Interviewer: The target is gas vesicle protein K from Halobacteria, or possibly one domain of it, and the binder is a nanobody.

Target: MELTVDDENDIQSGLTSLVVTVVELLVEALEREAVRRMESGDLSNEEIERLGQQLHRLELELERLKTEQQIEDDVDSFRGQLDDIIDDALRNIVDEEGVG

Starting binder: QVQLVESGGGLVQPGGSLRLSCAASGFTLSRFGMSWVRQAPGEGFEWVSSILYSGIIVDGDSAKGRFTTSRDDAKNTLYLQMSNLQPEDTGVYYCATGFVLRTPSEDQSWGQGTQVTVSS

Backbone model:
Amino acid sequence: MELTVDDENDIQSGLTSLVVTVVELLVEALEREAVRRMESGDLSNEEIERLGQQLHRLELELERLKTEQQIEDDVDSFRGQLDDIIDDALRNIVDEEGVG
Amino acid sequence: QVQLVESGGGLVQPGGSLRLSCAASGFTLSRFGMSWVRQAPGEGFEWVSSILYSGIIVDGDSAKGRFTTSRDDAKNTLYLQMSNLQPEDTGVYYCATGFVLRTPSEDQSWGQGTQVTVSS
């Protein structure tokens, strides 16, 4: 019947930690793919610089969210549990960003 | 307060070596991509090397085979080991958050720089 403030905060914190963990793993995967393409010569200097600036902006937002929500430990815990699921999500997100 | 402080620069003869340090405070250095960037007198910025968020190291053309970037998480410090230095390497060396090729971003934190002079 009634949800307490603690129950609502736990659910919201858990969902936030999951989303942050997914995005953090995406950043790592995008970096690995970007390095592969840099080494093969597939990216121009302008493309590399734009990608780097966007990744840095994501790093700033991730750190801000982890600090504001006090979820650093929760995020670390989720990373191992989501490796397989993140591979599929990363493929979808990379396709969308790779077109732009 | 976010702060980056470079040190370890100096005067060295051609063929010499230097190790630069970039001490970070106010944030955890390992949670960001970091770059070494240099600027020769009267010129623009040149990217030297970066360590990415994932820990992968990417070197610019000037660093390949001569410079090594590393990080000590316990000391919250970024390093640049430079070897076989030449006069063309003379400049002010900066560390910065993020990835910089030519154009600094407003979102980046930069240190004040450390002077490296290679001269006989």

Where is the site?

Designer: On helices, where target glutamates such as E24, E28, E31, E49, E59 and E63 lie alongside hydrophobic V35, M38, I48 and L60. Numbering is sequential along each chain, not by an antibody scheme. Nothing here is measured in a lab: structures and outcomes alike are computed.

Interviewer: Take binder edits S54D in CDR2 and R102F in CDR3. S54 hydrogen-bonds to target E31, and R102 salt-bridges to target E49. Would this mutant bind better or worse than the start, our incumbent?

Designer: Worse, by prediction. D54 pairs with target R32, but the E31 bonds and E49 bridge disappear, probably a poor exchange.

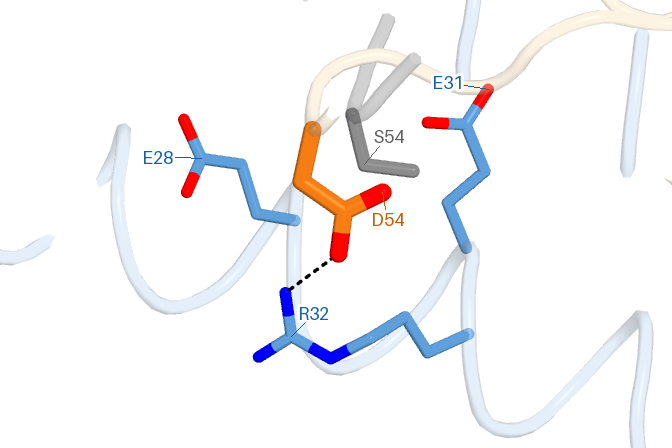
S54D beside target E28, E31 and R32, with the old side chain gray, the new one orange and target residues blue. Here and below, any dashes link polar atoms that lie close in one sampled model; some don't hold up in repeat predictions, and the text doesn't count them.

Interviewer: Do F32L and L101T sacrifice strength? F32, in CDR1, rests on target E59, L60 and E63; L101, in CDR3, on N45, I48 and E49.

Designer: No, predicted strength is preserved, though the incumbent stays. L32 retains target E59 and L60, while T101 only grazes E49, suggesting L101's packing is dispensable.

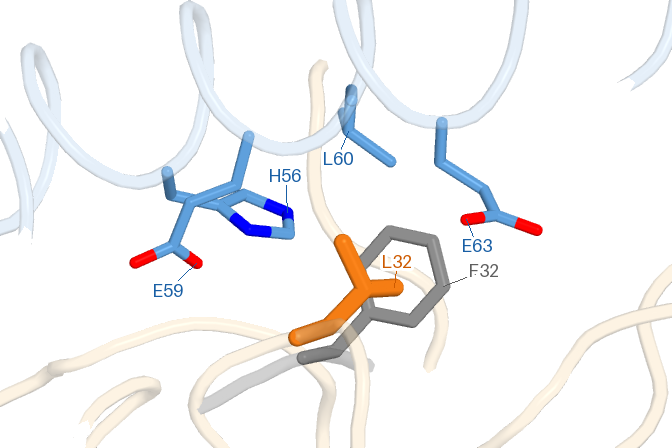
F32L with target E59, L60 and E63.

Interviewer: How do Y53I and G98S affect the bound state? Y53 hydrogen-bonds to target E24 and E31; G98 skims H56.

Designer: The modelled complex is destabilised. S98 bonds to the backbone of target G52, but I53 merely leans on E28 and E59. Isoleucine probably suits this acidic pocket poorly.

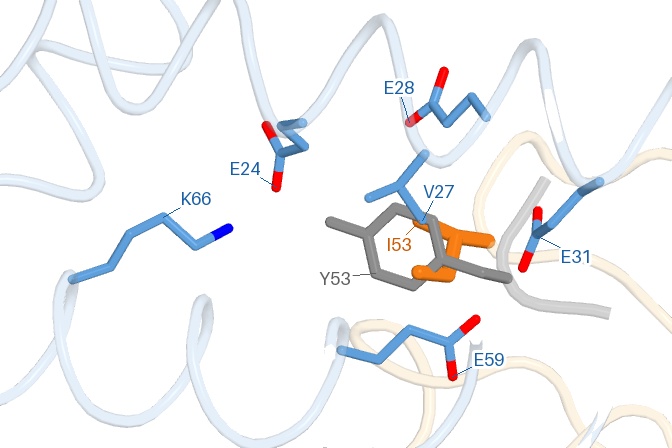
Y53I with target E24, E28 and E31.

Interviewer: S54F and R102Q replace the partners of target E31 and E49. Better or worse?

Designer: Predicted binding is worse. F54 lies against target E28 without the E31 bonds, and Q102 keeps only a backbone bond to E49. Either polar loss could matter.

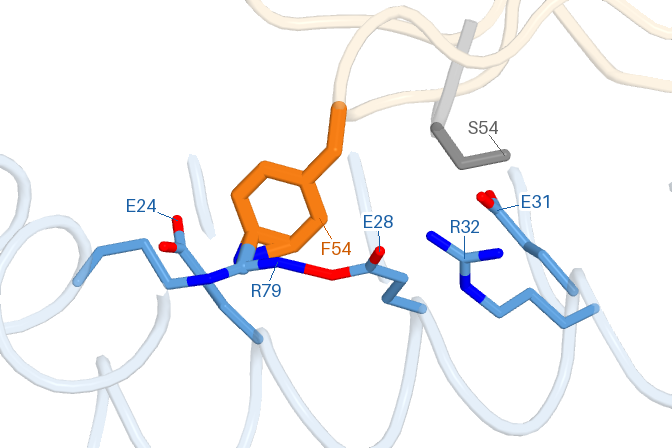
S54F with target E28 and E31.

Interviewer: L52 touches target E31, and F99 touches I48 and G52. Do L52F and F99H cost strength?

Designer: Yes, in the prediction. F52 extends to target V35 and M38, and H99 bonds to G52 and E59 but leaves I48. The added contacts may not repay that hydrophobic loss.

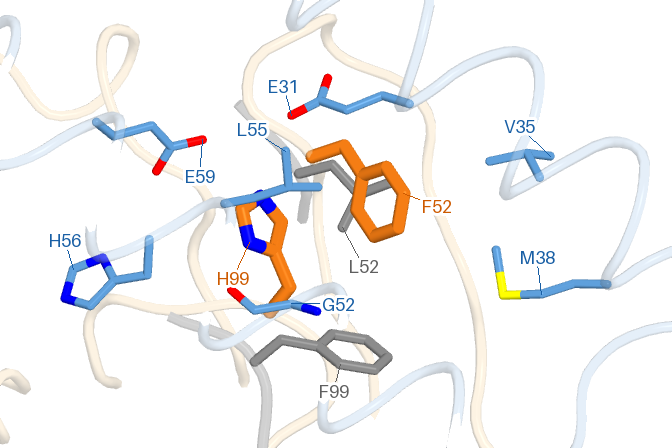
F99H and L52F with target V35, M38, G52 and E59.

Interviewer: What is the impact of L52I, beside target E31, with T97Y, where threonine hydrogen-bonds to target H56?

Designer: The computed complex is greatly destabilised. No reliable pose emerges, so contacts cannot explain why.

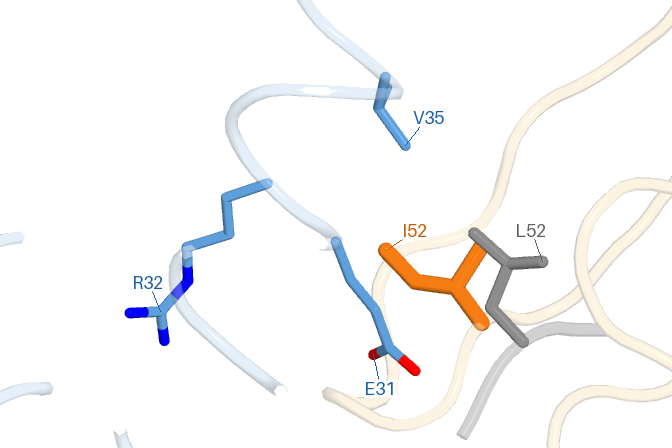
L52I with target E31, R32 and V35.

Interviewer: Consider Y53R and V100F. Y53 sits among target glutamates, and V100 has no lasting contact. Better or worse?

Designer: Better, as predicted, and this becomes the incumbent. R53 forms salt bridges with target E24, E28 and E63, while F100 covers M38, I48 and G52. Charge pairing and hydrophobic burial plausibly outweigh binder S54's lost bonds, though neither edit is isolated.

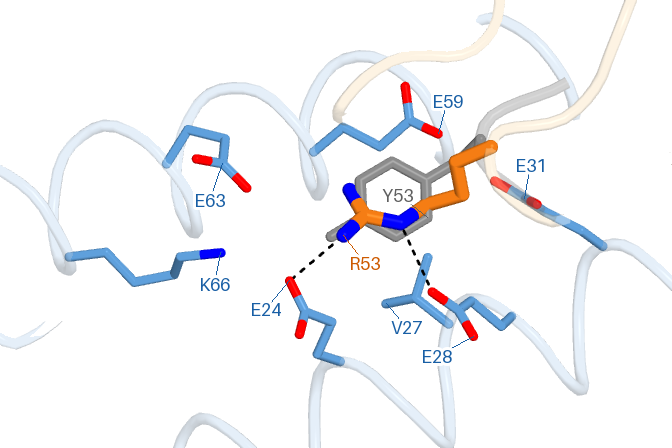
Y53R with target E24, E28 and E63.

Interviewer: F99 now contacts target E31, G52, L55, H56 and E59, and R102 still pairs with E49. Do F99Q and R102Y sacrifice strength?

Designer: Yes, expected strength falls. Q99 hydrogen-bonds to target E31 and E59, and Y102 rests on N45 and E49. That probably cannot replace the ring's packing and the salt bridge.

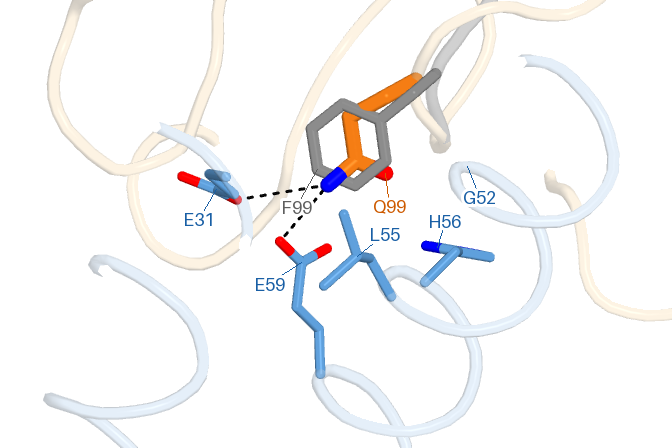
F99Q with target E31 and E59.

Interviewer: How about F32Y and F100V? F32 lies over target E59, L60 and E63, and F100 over M38, I48 and G52.

Designer: The predicted bound state is destabilised. Y32 keeps those neighbours and adds target H56, whereas V100 loses steady contact, making it the likelier cause.

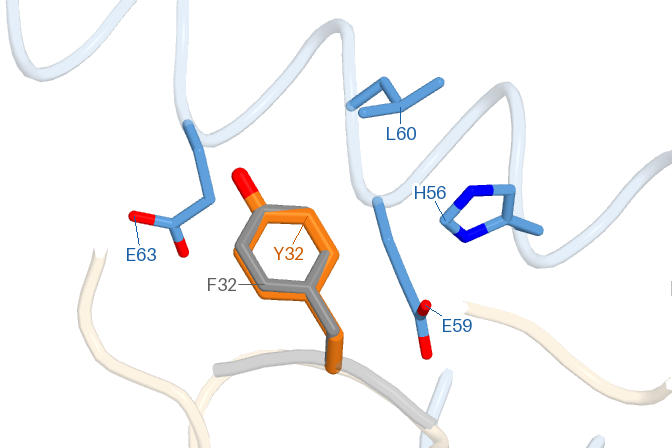
F32Y with target H56, E59, L60 and E63.

Interviewer: G98 brushes target H56, while D107 bonds to H56, pairs with R57 and touches L60. Would G98D with D107L bind better or worse?

Designer: Far worse, by prediction. D98 presses on target H56, and L107 keeps H56 and L60 but cannot pair with R57. That loss, or a new carboxylate facing an acidic surface, may be responsible.

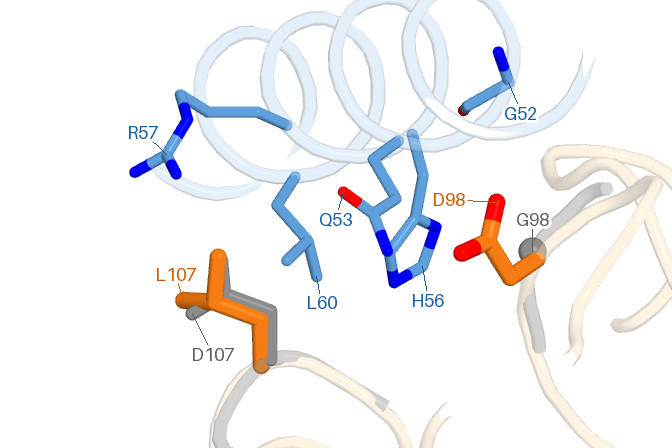
D107L and G98D with target H56, R57 and L60.

Interviewer: Do R31V and V58P give up strength? R31 touches target E63 and bridges to D76 near K66; V58 touches V35.

Designer: Yes, modelled strength drops. V31 and P58 still meet target E63 and V35, but the D76 bridge is gone. Proline may also strain the binder's backbone.

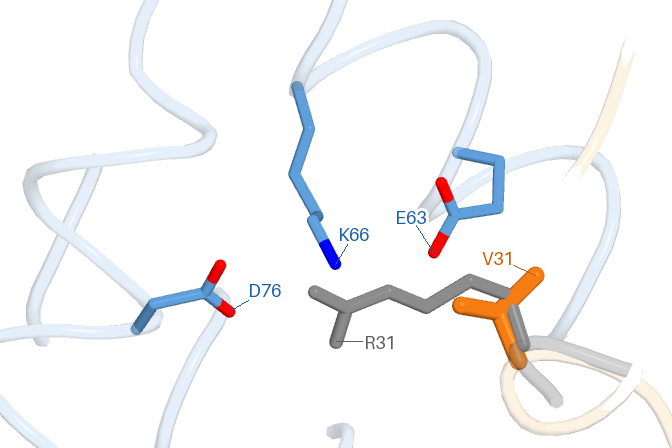
R31V with target E63, K66 and D76.

Interviewer: L52 sits against target E31 and V35, and T103 has a backbone bond to E49. What do L52H and T103H do?

Designer: They greatly destabilise the predicted complex. Without a trustworthy pose, the cause stays open.

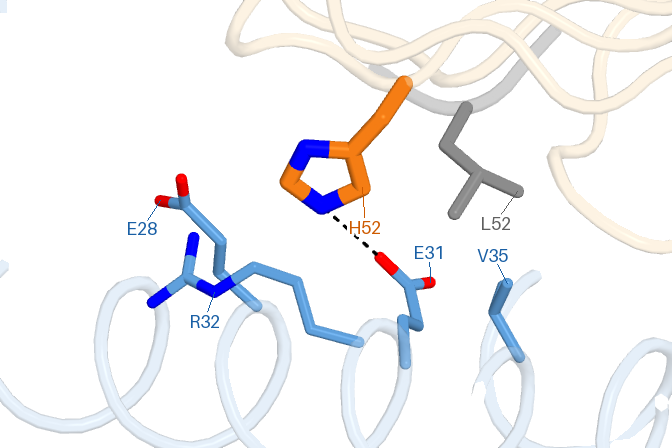
L52H with target E31 and V35.

Interviewer: Take F100V and R102G, at the ring covering target M38 and I48 and the arginine paired with E49. Better or worse?

Designer: Worse in the prediction. V100 has no stable partner and G102 hardly reaches target E49, so CDR3 seems to lose both packing and charge pairing.

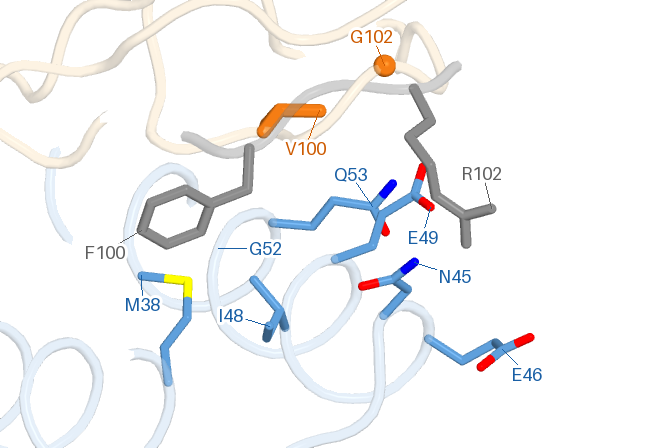
F100V and R102G with target M38, I48 and E49.

Interviewer: Do L52I and L101V sacrifice strength? L52 contacts target E31 and V35; L101 now only grazes E49.

Designer: No, predicted strength improves, and both carry forward. I52 adds target R32, while V101 makes no steady contact. Isoleucine's branching may fit this helix better. That casts suspicion on T97Y for the earlier collapse, although the background differs.

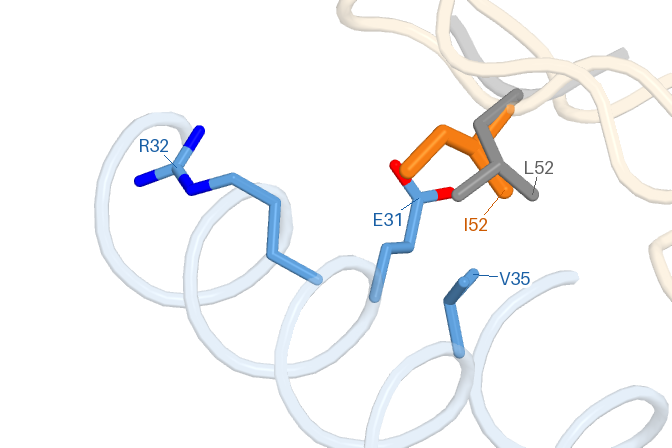
L52I with target E31, R32 and V35.

Interviewer: G33 has a backbone bond to target E59, and Q108 skims H56. How do G33A and Q108H affect the complex?

Designer: Its computed stability is essentially unaltered, so the incumbent stands. A33 keeps the bond and H108 settles against target H56, perhaps offset by binder D107 leaving L60.

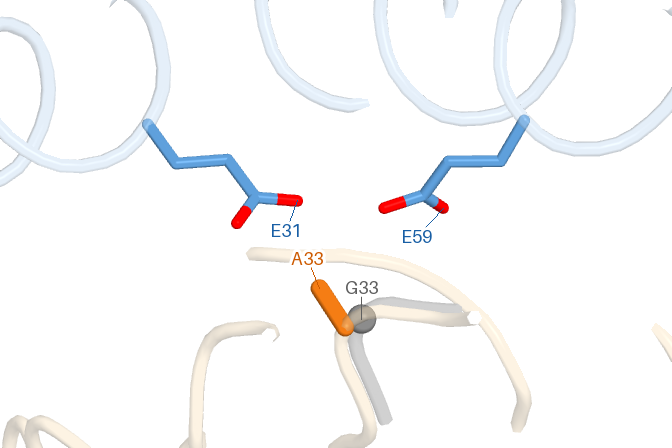
G33A with target E31 and E59.

Interviewer: Now R31K with G33A. R31 touches target E63 and pairs with D76, while G33 bonds to E59. Better or worse?

Designer: Predicted binding is better, making this the incumbent. K31 and A33 keep the same partners, so contacts don't explain the gain. The previous mutant hints that lysine matters, without proving it.

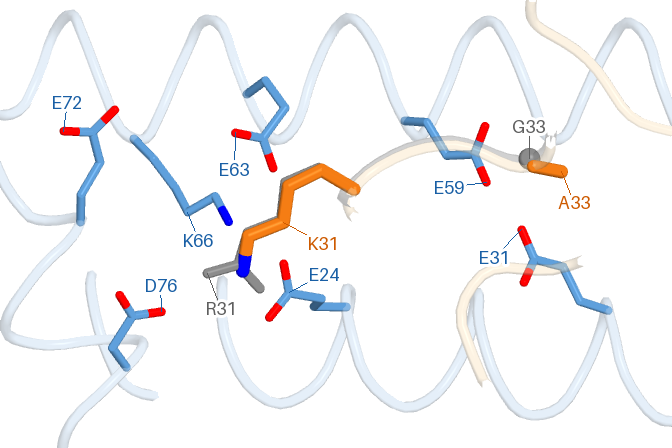
R31K and G33A with target E59, E63 and D76.

Interviewer: Do F100V and R102G cost strength on this background? F100 spans target M38, N45, I48 and E49, and R102 bridges to E49.

Designer: Yes, expected strength is sacrificed. V100 retains only target M38 and I48, and G102 scarcely meets E49. Reduced coverage and the missing charge probably both count.

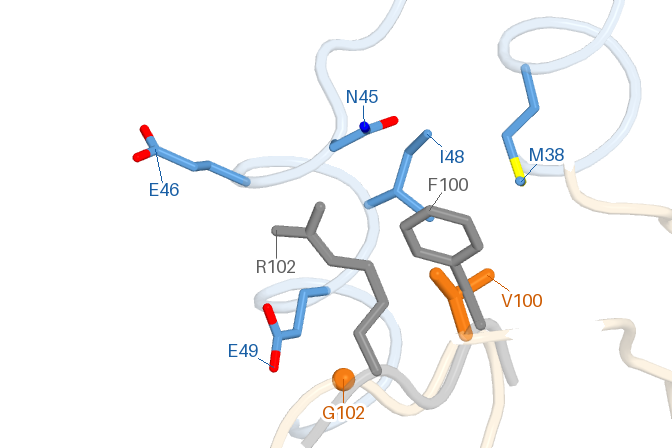
F100V and R102G with target M38, I48 and E49.

Interviewer: What is the impact of I52D and F99Y? I52 meets target E31, R32 and V35; F99 meets V35, M38, I48 and G52.

Designer: The modelled complex is greatly destabilised. D52 pairs with target R32 but sits near E28, probably repelling it. Y99 touches E31 and V35, leaving much of the hydrophobic patch.

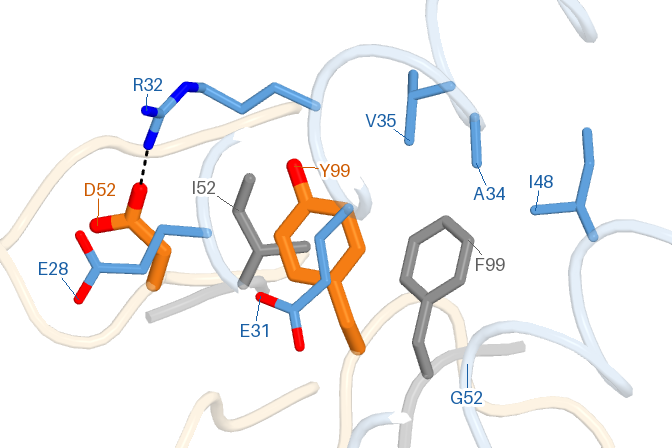
F99Y and I52D with target E28, E31, R32 and V35.

Interviewer: F32 covers target H56, E59, L60 and E63, and R102 pairs with E49. Would F32P with R102K bind better or worse?

Designer: Far worse, by prediction. P32 only brushes target E59, and K102 touches E49 without a salt bridge. Proline probably removes packing and distorts CDR1, though lysine may share the blame.

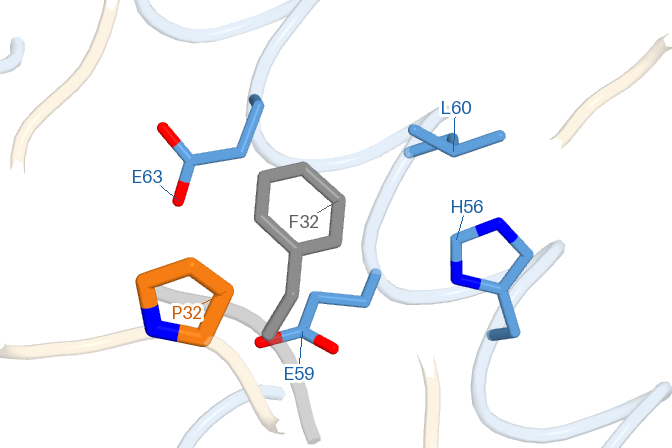
F32P with target H56, E59, L60 and E63.

Interviewer: Which design is best overall?

Designer: The one carrying R31K, G33A, L52I, Y53R, V100F and L101V, predicted to bind far better than the start, with a confidently modelled interface.

Final binder: QVQLVESGGGLVQPGGSLRLSCAASGFTLSKFAMSWVRQAPGEGFEWVSSIIRSGIIVDGDSAKGRFTTSRDDAKNTLYLQMSNLQPEDTGVYYCATGFFVRTPSEDQSWGQGTQVTVSS

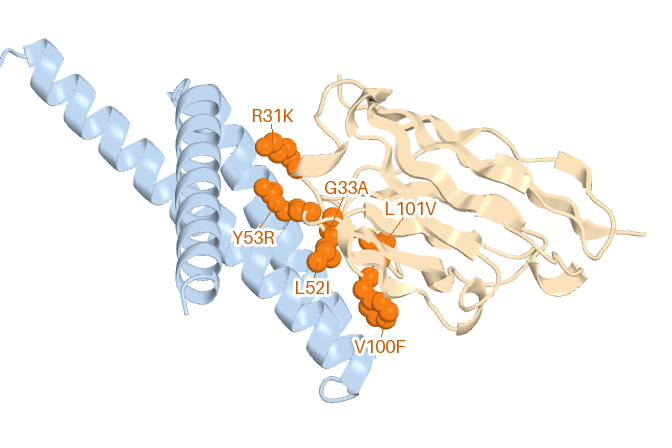
The final complex, target pale blue and binder pale orange, with side chains that differ from the start as orange spheres.

Interviewer: What does this target want from a binder?

Designer: Edits come in pairs, so individual credit is inferred. The predictions favor positive side chains facing target acids: binder R53 at E24 and E28, K31 at D76, and R102 at E49. Binder D107 supplies the opposite charge for target R57, and small, polar T97 bonds to H56.

They also favor hydrophobic packing: binder F99 and F100 over target M38 and I48, I52 against V35, and phenylalanine or perhaps leucine at binder position 32 against L60. Binder position 101 seems tolerant. They disfavor new acids near the glutamates, polar replacements at binder positions 52 and 99, bulk at 97, proline at 32, shrinking F100 and replacing R102.